# Minibinder replacements against ribosomal protein eL30

The target was the eukaryotic large ribosomal subunit protein eL30.

Target sequence: KVAKKSLESINSRLQLVMKSGKYVLGYKQTLKMIRQGKAKLVILANNCPALRKSEIEYYAMLAKTGVHHYSGNNIELGTACGKYYRVCTLAIIDPGKYYPGESLYSLMWDA

Starting binder: GEEEEIARLFERIINGEGDPVALLREIIRIFASEEIRDRFIRRHPGLNREFLRKLRELVEAEDDDDEERERRRNQ

Folding the sequences together gives this model.
């Protein structure tokens, strides 16, 4: 079975998006992009508050935006984004020239 | 029917009754059917509006510290 294991390098993909793509970090900016239909994928840290996570999932469902439940906490996700601060939520708007948007869709089925 | 069950879930969240995370997860499960979701929202626009307003209120009440820190960093 082709497994999500061959795609476990989410951190590498994130770093490429941060270098060449478009994104927003943080709950309010992420929700705004989802509601405007600009978000291609949303990533949530594993310690994102449960109600915030569920609200984002609801809006993403309505906007048909994919959601990836990152296995690490907000410290690890922030580090994966190349930031020196915690990142609880983020939205990818344009994956950039190294990762076409459709290749990110394989991360949507983590449920 | 399911339409009445969904309305009860919405109303419980709007009224602050029960665990909003559990209630919202059940709504999301049911709304995996696009037909059910679209029909319900079309038939109950006012209820949907109140539901979304309350949901935002609950999330903002829980996350004031994180919201403030994010605002400063994004400044």

Every structure and effect below came from a model's prediction of the interface, not from measurement.

## Round 1: E67W

E67W was predicted to be neutral for binding. Glu67, in the binder's fourth helix, had no lasting contact with the target. Tryptophan rested against target Pro49, and binder Glu68 picked up a salt bridge to target Arg52. These additions brought no net benefit, so the starting design remained the running best.

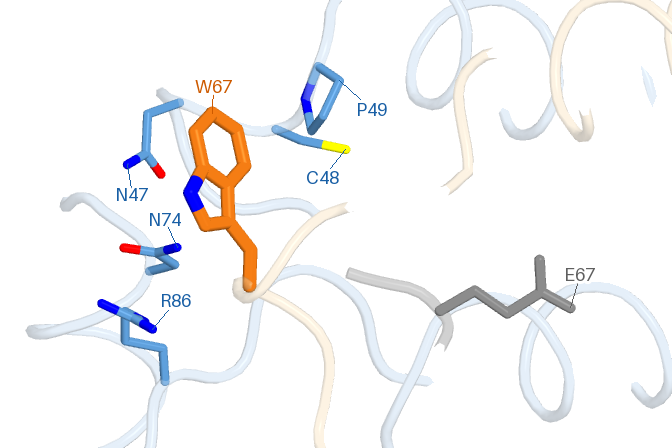
E67W near target Pro49, with the old binder laid onto the new pose, the old side chain gray, the new one orange and target residues blue. Only one of the repeated predictions is pictured each time, with dashes for its possible hydrogen bonds; the description keeps to bonds found in a majority of the models.

## Round 2: V21L

Following V21L, predicted binding was enhanced. Both side chains, in the second helix, touched target Ala50 and Leu51, but the longer leucine probably filled that hydrophobic patch better. Nearby, binder Arg25 gained a hydrogen bond to target Ser54, while binder Ile28 traded target Glu57 for Ser54 and Met61. V21L was carried forward.

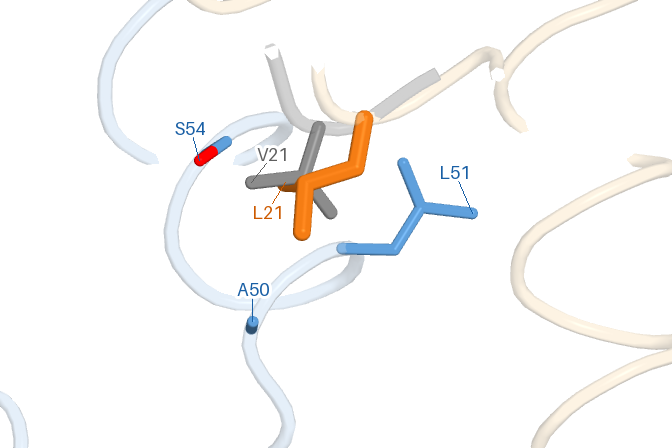
V21L beside target Ala50, Leu51 and Ser54.

## Round 3: F31N

For F31N, the model expected binding to fall sharply. Phe31, in the second helix, had lain against target Tyr58 and Met61, which the small, polar asparagine only grazed. Binder Arg37 gained a hydrogen bond to the Met61 backbone, while binder Arg25 lost its bond to target Ser54. Uncovering the aromatic and nonpolar surface was the likely cost, and Phe31 stayed.

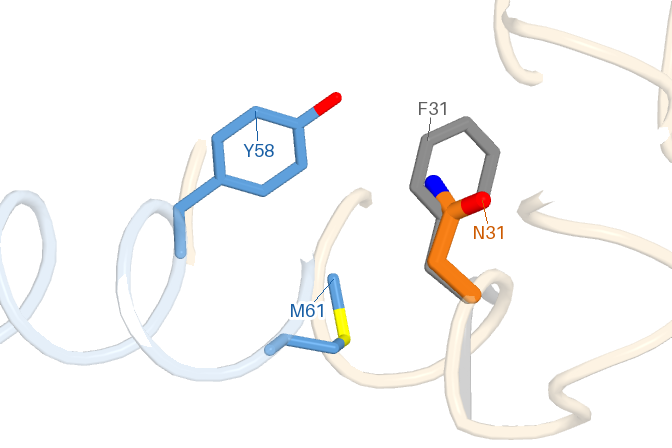
F31N beside target Tyr58 and Met61.

## Round 4: F10I+L55I

Relative to the running best, F10I+L55I weakened the predicted association. Phe10, in the first helix, had just brushed target Tyr58, and isoleucine made no stable contact. In the fourth helix, Ile55 met target Glu55 as leucine had, but neighboring binder Arg56 left target Leu31 and Tyr59. Branching close to the backbone may have disturbed helix packing, though neither replacement could be blamed alone. Both were dropped.

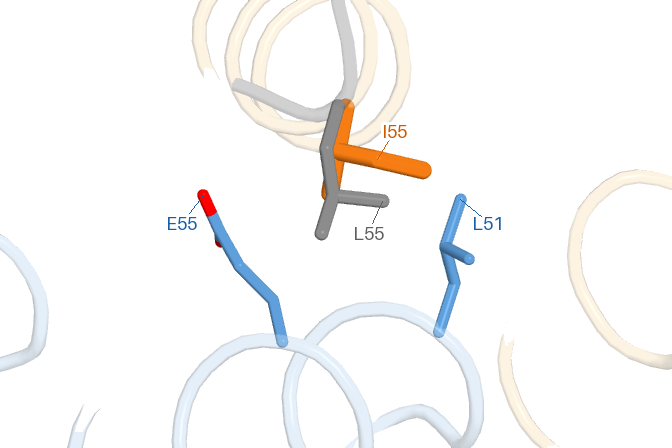
L55I beside target Leu51 and Glu55.

## Round 5: I28V

The predicted effect of I28V was strongly unfavorable. Ile28, in the second helix, had reached target Ser54, Tyr58 and Met61. Valine, one carbon shorter, no longer touched Ser54. As in round 3, binder Arg25 lost its bond to Ser54 and binder Arg37 bonded to the Met61 backbone. The position seemed to need reach, although these modest changes did not fully explain so large a loss. Ile28 was retained.

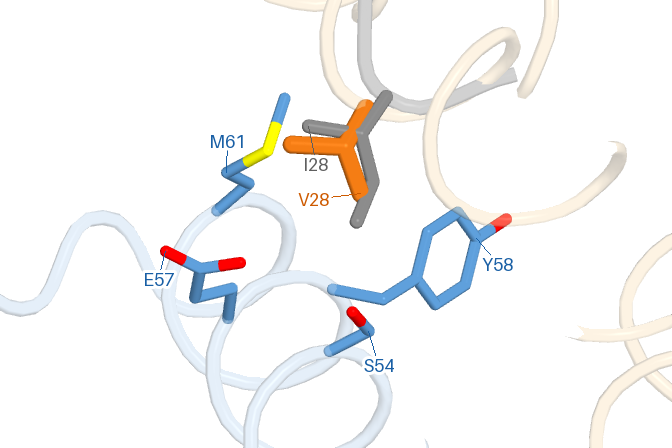
I28V among target Ser54, Glu57, Tyr58 and Met61.

## Round 6: F31L+R37E

Following F31L+R37E, predicted binding was greatly reduced. The model could not place the binder reliably, so the new contacts were unknown. Phe31 had covered target Tyr58 and Met61, and Arg37, in the third helix, had leaned on target Met61 and Leu62. Removing the ring, or substituting a shorter acidic side chain for arginine, could each have undermined this patch. The pair was discarded.

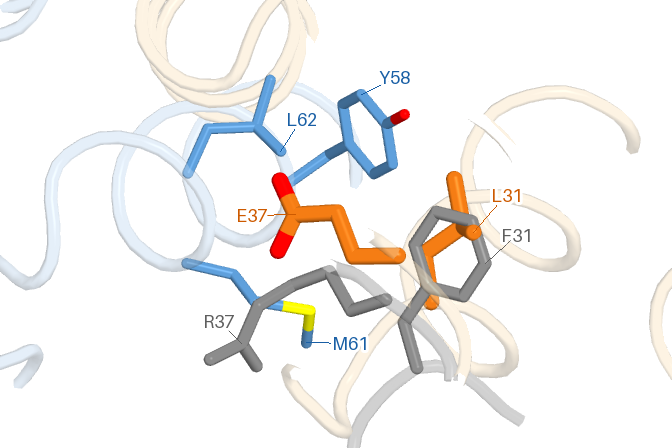
F31L+R37E laid onto the earlier design's pose, beside target Tyr58, Met61 and Leu62.

## Round 7: P20D+L55Q

For P20D+L55Q, the model expected binding to fall. Pro20, in the second helix, had lightly touched target Leu51, and aspartate did not hold that contact. Gln55 still met target Glu55. However, binder Leu21 came away from target Leu51, and binder Leu24 and Ile27 from target Tyr58. Together, the polar replacements apparently loosened the second helix's hydrophobic packing, and neither was kept.

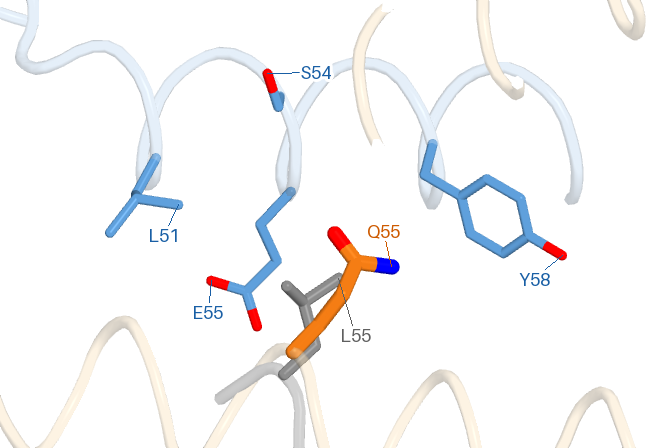
L55Q among target Leu51, Ser54, Glu55 and Tyr58.

## Round 8: F31M+V59A

Compared with the running best, F31M+V59A weakened the modelled association. Methionine preserved the ring's contacts with target Tyr58 and Met61. In the fourth helix, Val59 had touched target Leu51, Arg52 and Glu55, whereas alanine reached only Glu55. Binder Glu62 gained contact with target Pro49 and a hydrogen bond to the target's Arg52 backbone, but binder Ile28 lost Met61 and binder Arg56 lost target Tyr59. Thinner packing at either site could account for the decline, so both original residues stayed.

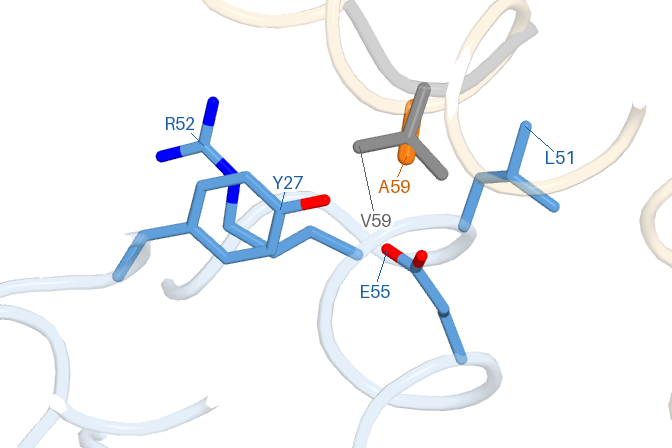
V59A among target Tyr27, Leu51, Arg52 and Glu55.

## Round 9: D65E+E67A

D65E+E67A was computed to be neutral for binding. Neither fourth-helix position engaged the target consistently before or after, which probably explained why lengthening one acid and removing another mattered so little. The running best stood.

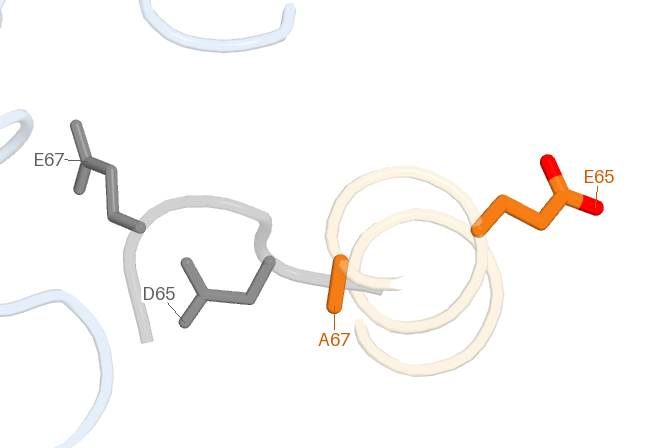
D65E+E67A, with the old binder laid onto the new pose and no target residue close enough to draw.

## Round 10: R37M

After R37M, predicted binding was severely reduced, and the model found no convincing arrangement for the complex. Arg37 had rested on target Met61 and Leu62, where methionine might seem a natural fit. With glutamate also faring badly as part of round 6, arginine's length or positive charge probably mattered, though its packing contacts did not reveal why. Arg37 stayed.

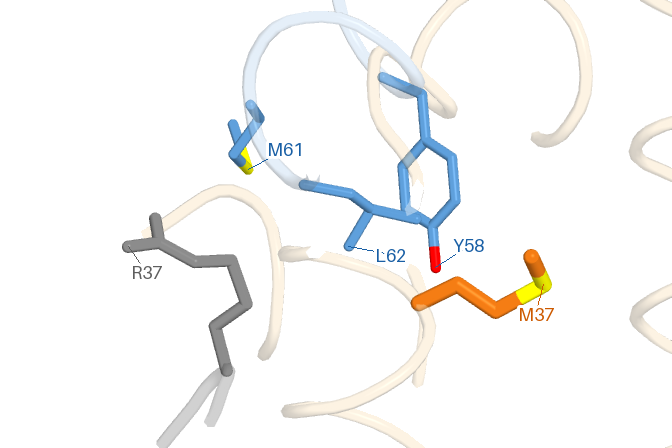
R37M laid onto the earlier design's pose, beside target Tyr58, Met61 and Leu62.

## Round 11: F31Y+L52I

For F31Y+L52I, the model expected a steep fall in binding and gave no trustworthy placement. Phe31 had sat against target Tyr58 and Met61, and Leu52, in the fourth helix, against target Tyr58 and Tyr59. An added hydroxyl may have crowded the first site, or isoleucine's branching may have fitted the second poorly. The effects could not be separated, and the pair was dropped.

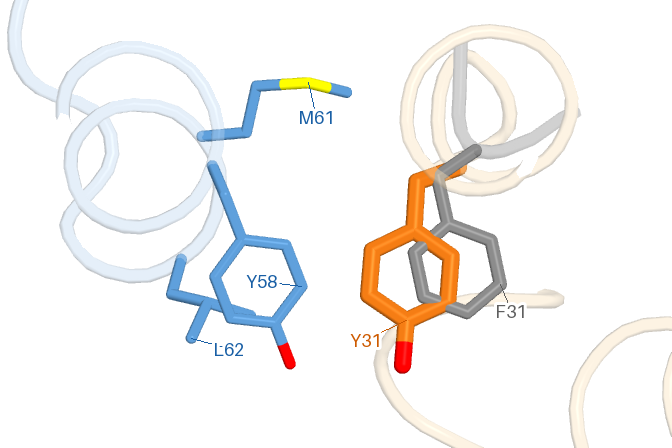
F31Y beside target Tyr58, Met61 and Leu62.

## Round 12: N48G+E67Y

Against the running best, N48G+E67Y weakened the predicted association. Glycine removed the hydrogen bond from Asn48, in the fourth helix, to target Tyr58. Tyr67 reached target Lys28, where glutamate had made no lasting contact. Since position 67 had tolerated tryptophan and alanine, glycine was the likelier cause, perhaps through its tendency to destabilize helices, but it was not tested alone. Neither replacement was kept.

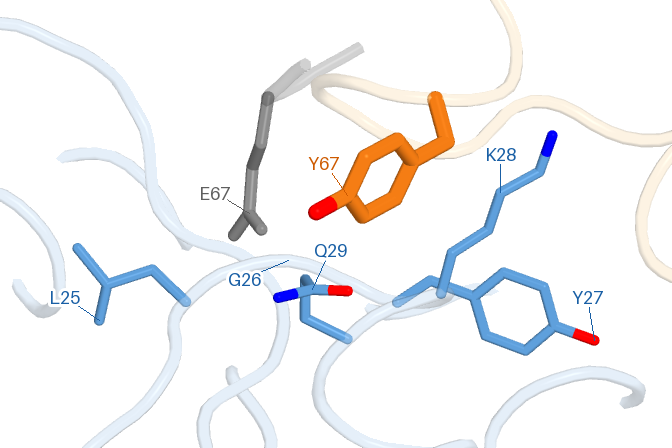
E67Y near target Tyr27, Lys28 and Gln29, with the old binder laid onto the new pose.

## Round 13: I41L+L52H

The predicted effect of I41L+L52H was favorable. In the third helix, Leu41 touched target Leu62 just as isoleucine had. Leu52 had contacted target Tyr58 and Tyr59, whereas histidine both lay against Tyr59 and hydrogen-bonded to it, a natural pairing of a polar ring with tyrosine.

Binder Pro20 settled onto target Leu51, and binder Leu24 reached target Glu55. Meanwhile, binder Ile28 left target Met61, binder Arg56 left Tyr59, and binder Asn48 lost its bond to Tyr58, so that bond was evidently dispensable here. Histidine offered the more visible explanation, but the gain belonged to the pair, and both joined V21L in the running best.

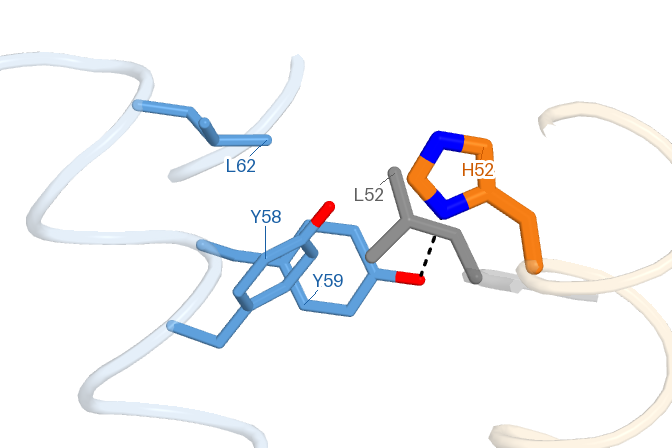
L52H beside target Tyr58, Tyr59 and Leu62.

## Round 14: F10Y

Following F10Y, predicted binding was reduced. Phe10 had only skimmed target Tyr58, and tyrosine formed a hydrogen bond to it. Binder His52 also turned to Tyr58, touching and bonding to it while giving up its bond to target Tyr59. The new bonds may have displaced a better arrangement, and Phe10 was retained.

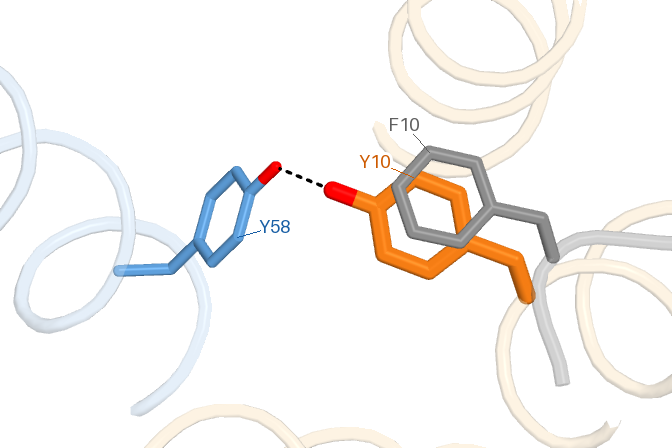
F10Y beside target Tyr58.

## Round 15: I28R+E67A

For I28R+E67A, the model expected binding to hold. Arg28 kept isoleucine's contact with target Tyr58 and added packing and a salt bridge with target Glu57. Its long stem plausibly supplied the reach that valine had lacked. Ala67 removed a salt bridge to target Arg52 that Glu67 made in the running best. The binder also shifted, and its Ile27 left Tyr58. Gains and losses may have cancelled, and the pair was not adopted.

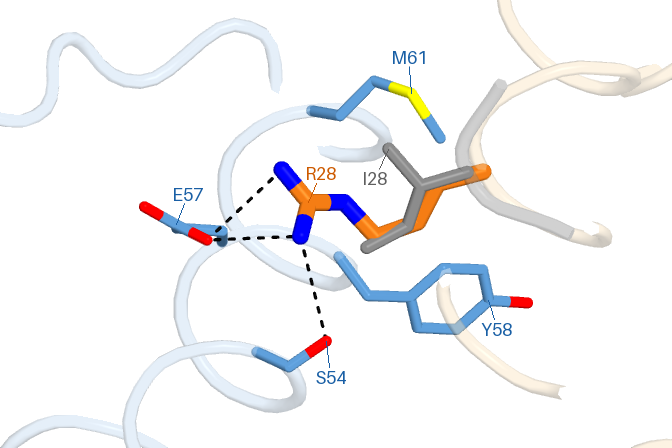
I28R among target Ser54, Glu57, Tyr58 and Met61.

## Round 16: E35P

Relative to the running best, E35P did not appreciably alter the predicted association. Neither residue engaged the target from this third-helix position. Proline often disrupts helices, but may have been tolerated because it sat near the helix's start. A distant salt bridge appeared between binder Glu70 and target Arg86 without evident benefit, and Glu35 stayed.

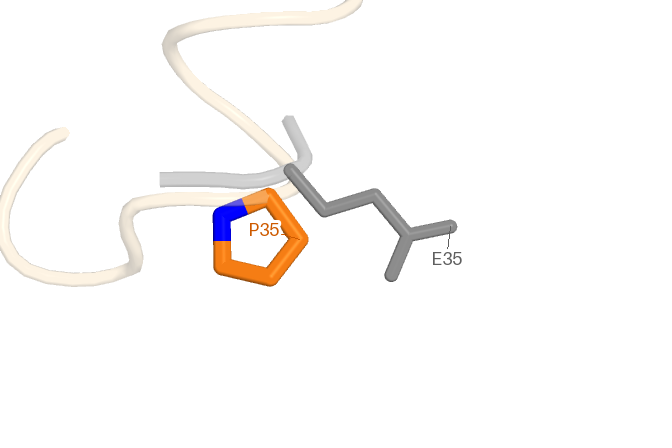
E35P, with no target residue close enough to draw.

## Round 17: D63E+N74H

D63E+N74H was predicted to be neutral for binding. Asp63, in the fourth helix, had lain against target Arg52 and formed a salt bridge with it. The longer glutamate only brushed target Tyr27, Lys28 and Arg52. Near the binder's end, His74 touched target Tyr85 as asparagine had. The salt bridge appeared expendable, unless histidine offset its loss, and neither replacement was carried forward.

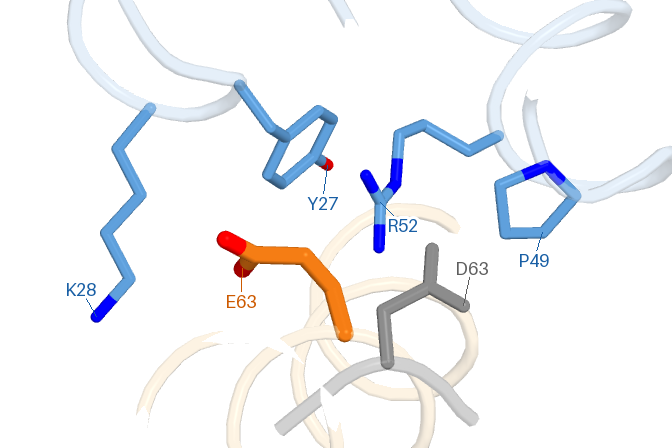
D63E among target Tyr27, Lys28, Pro49 and Arg52.

## What the predictions favored

The best design overall came from round 13 and carried V21L+I41L+L52H. Its predicted binding was far better than the starting design's, and its interface was modelled with confidence.

Final binder: GEEEEIARLFERIINGEGDPLALLREIIRIFASEEIRDRFLRRHPGLNREFHRKLRELVEAEDDDDEERERRRNQ

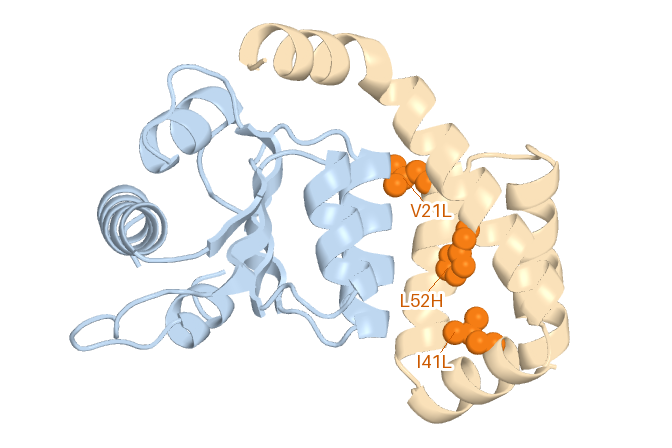
The final complex, with the target pale blue, the binder pale orange and side chains that differ from the start as orange spheres.

The predictions favored close, mostly hydrophobic packing along the target helix running from Ala50 to Leu62. At one end, target Ala50 and Leu51 preferred leucine to valine at binder position 21, with binder Pro20 and Val59 also covering Leu51. Binder Leu55 and Val59 lay against target Glu55. In the middle, target Tyr58 was surrounded by binder Leu24, Ile27, Ile28, Phe31 and Phe51. Position 31 did best with phenylalanine, and position 28 appeared to need a side chain longer than valine.

Around target Tyr59 and Leu62, the predictions favored binder Arg37 and the combination of binder Leu41 with a hydrogen-bonding His52. Binder Glu34 formed a salt bridge to target Lys64, and binder Asp63 and Glu67 did so with target Arg52, although variants lacking either bridge to Arg52 fared about as well.

The changes to avoid, according to the model, were shrinking Ile28, replacing Phe31 or Arg37, and making positions 20 and 55 polar together. Extra contacts at the edge brought no predicted gain, and an added hydrogen bond from position 10 to target Tyr58 came with weaker predicted binding.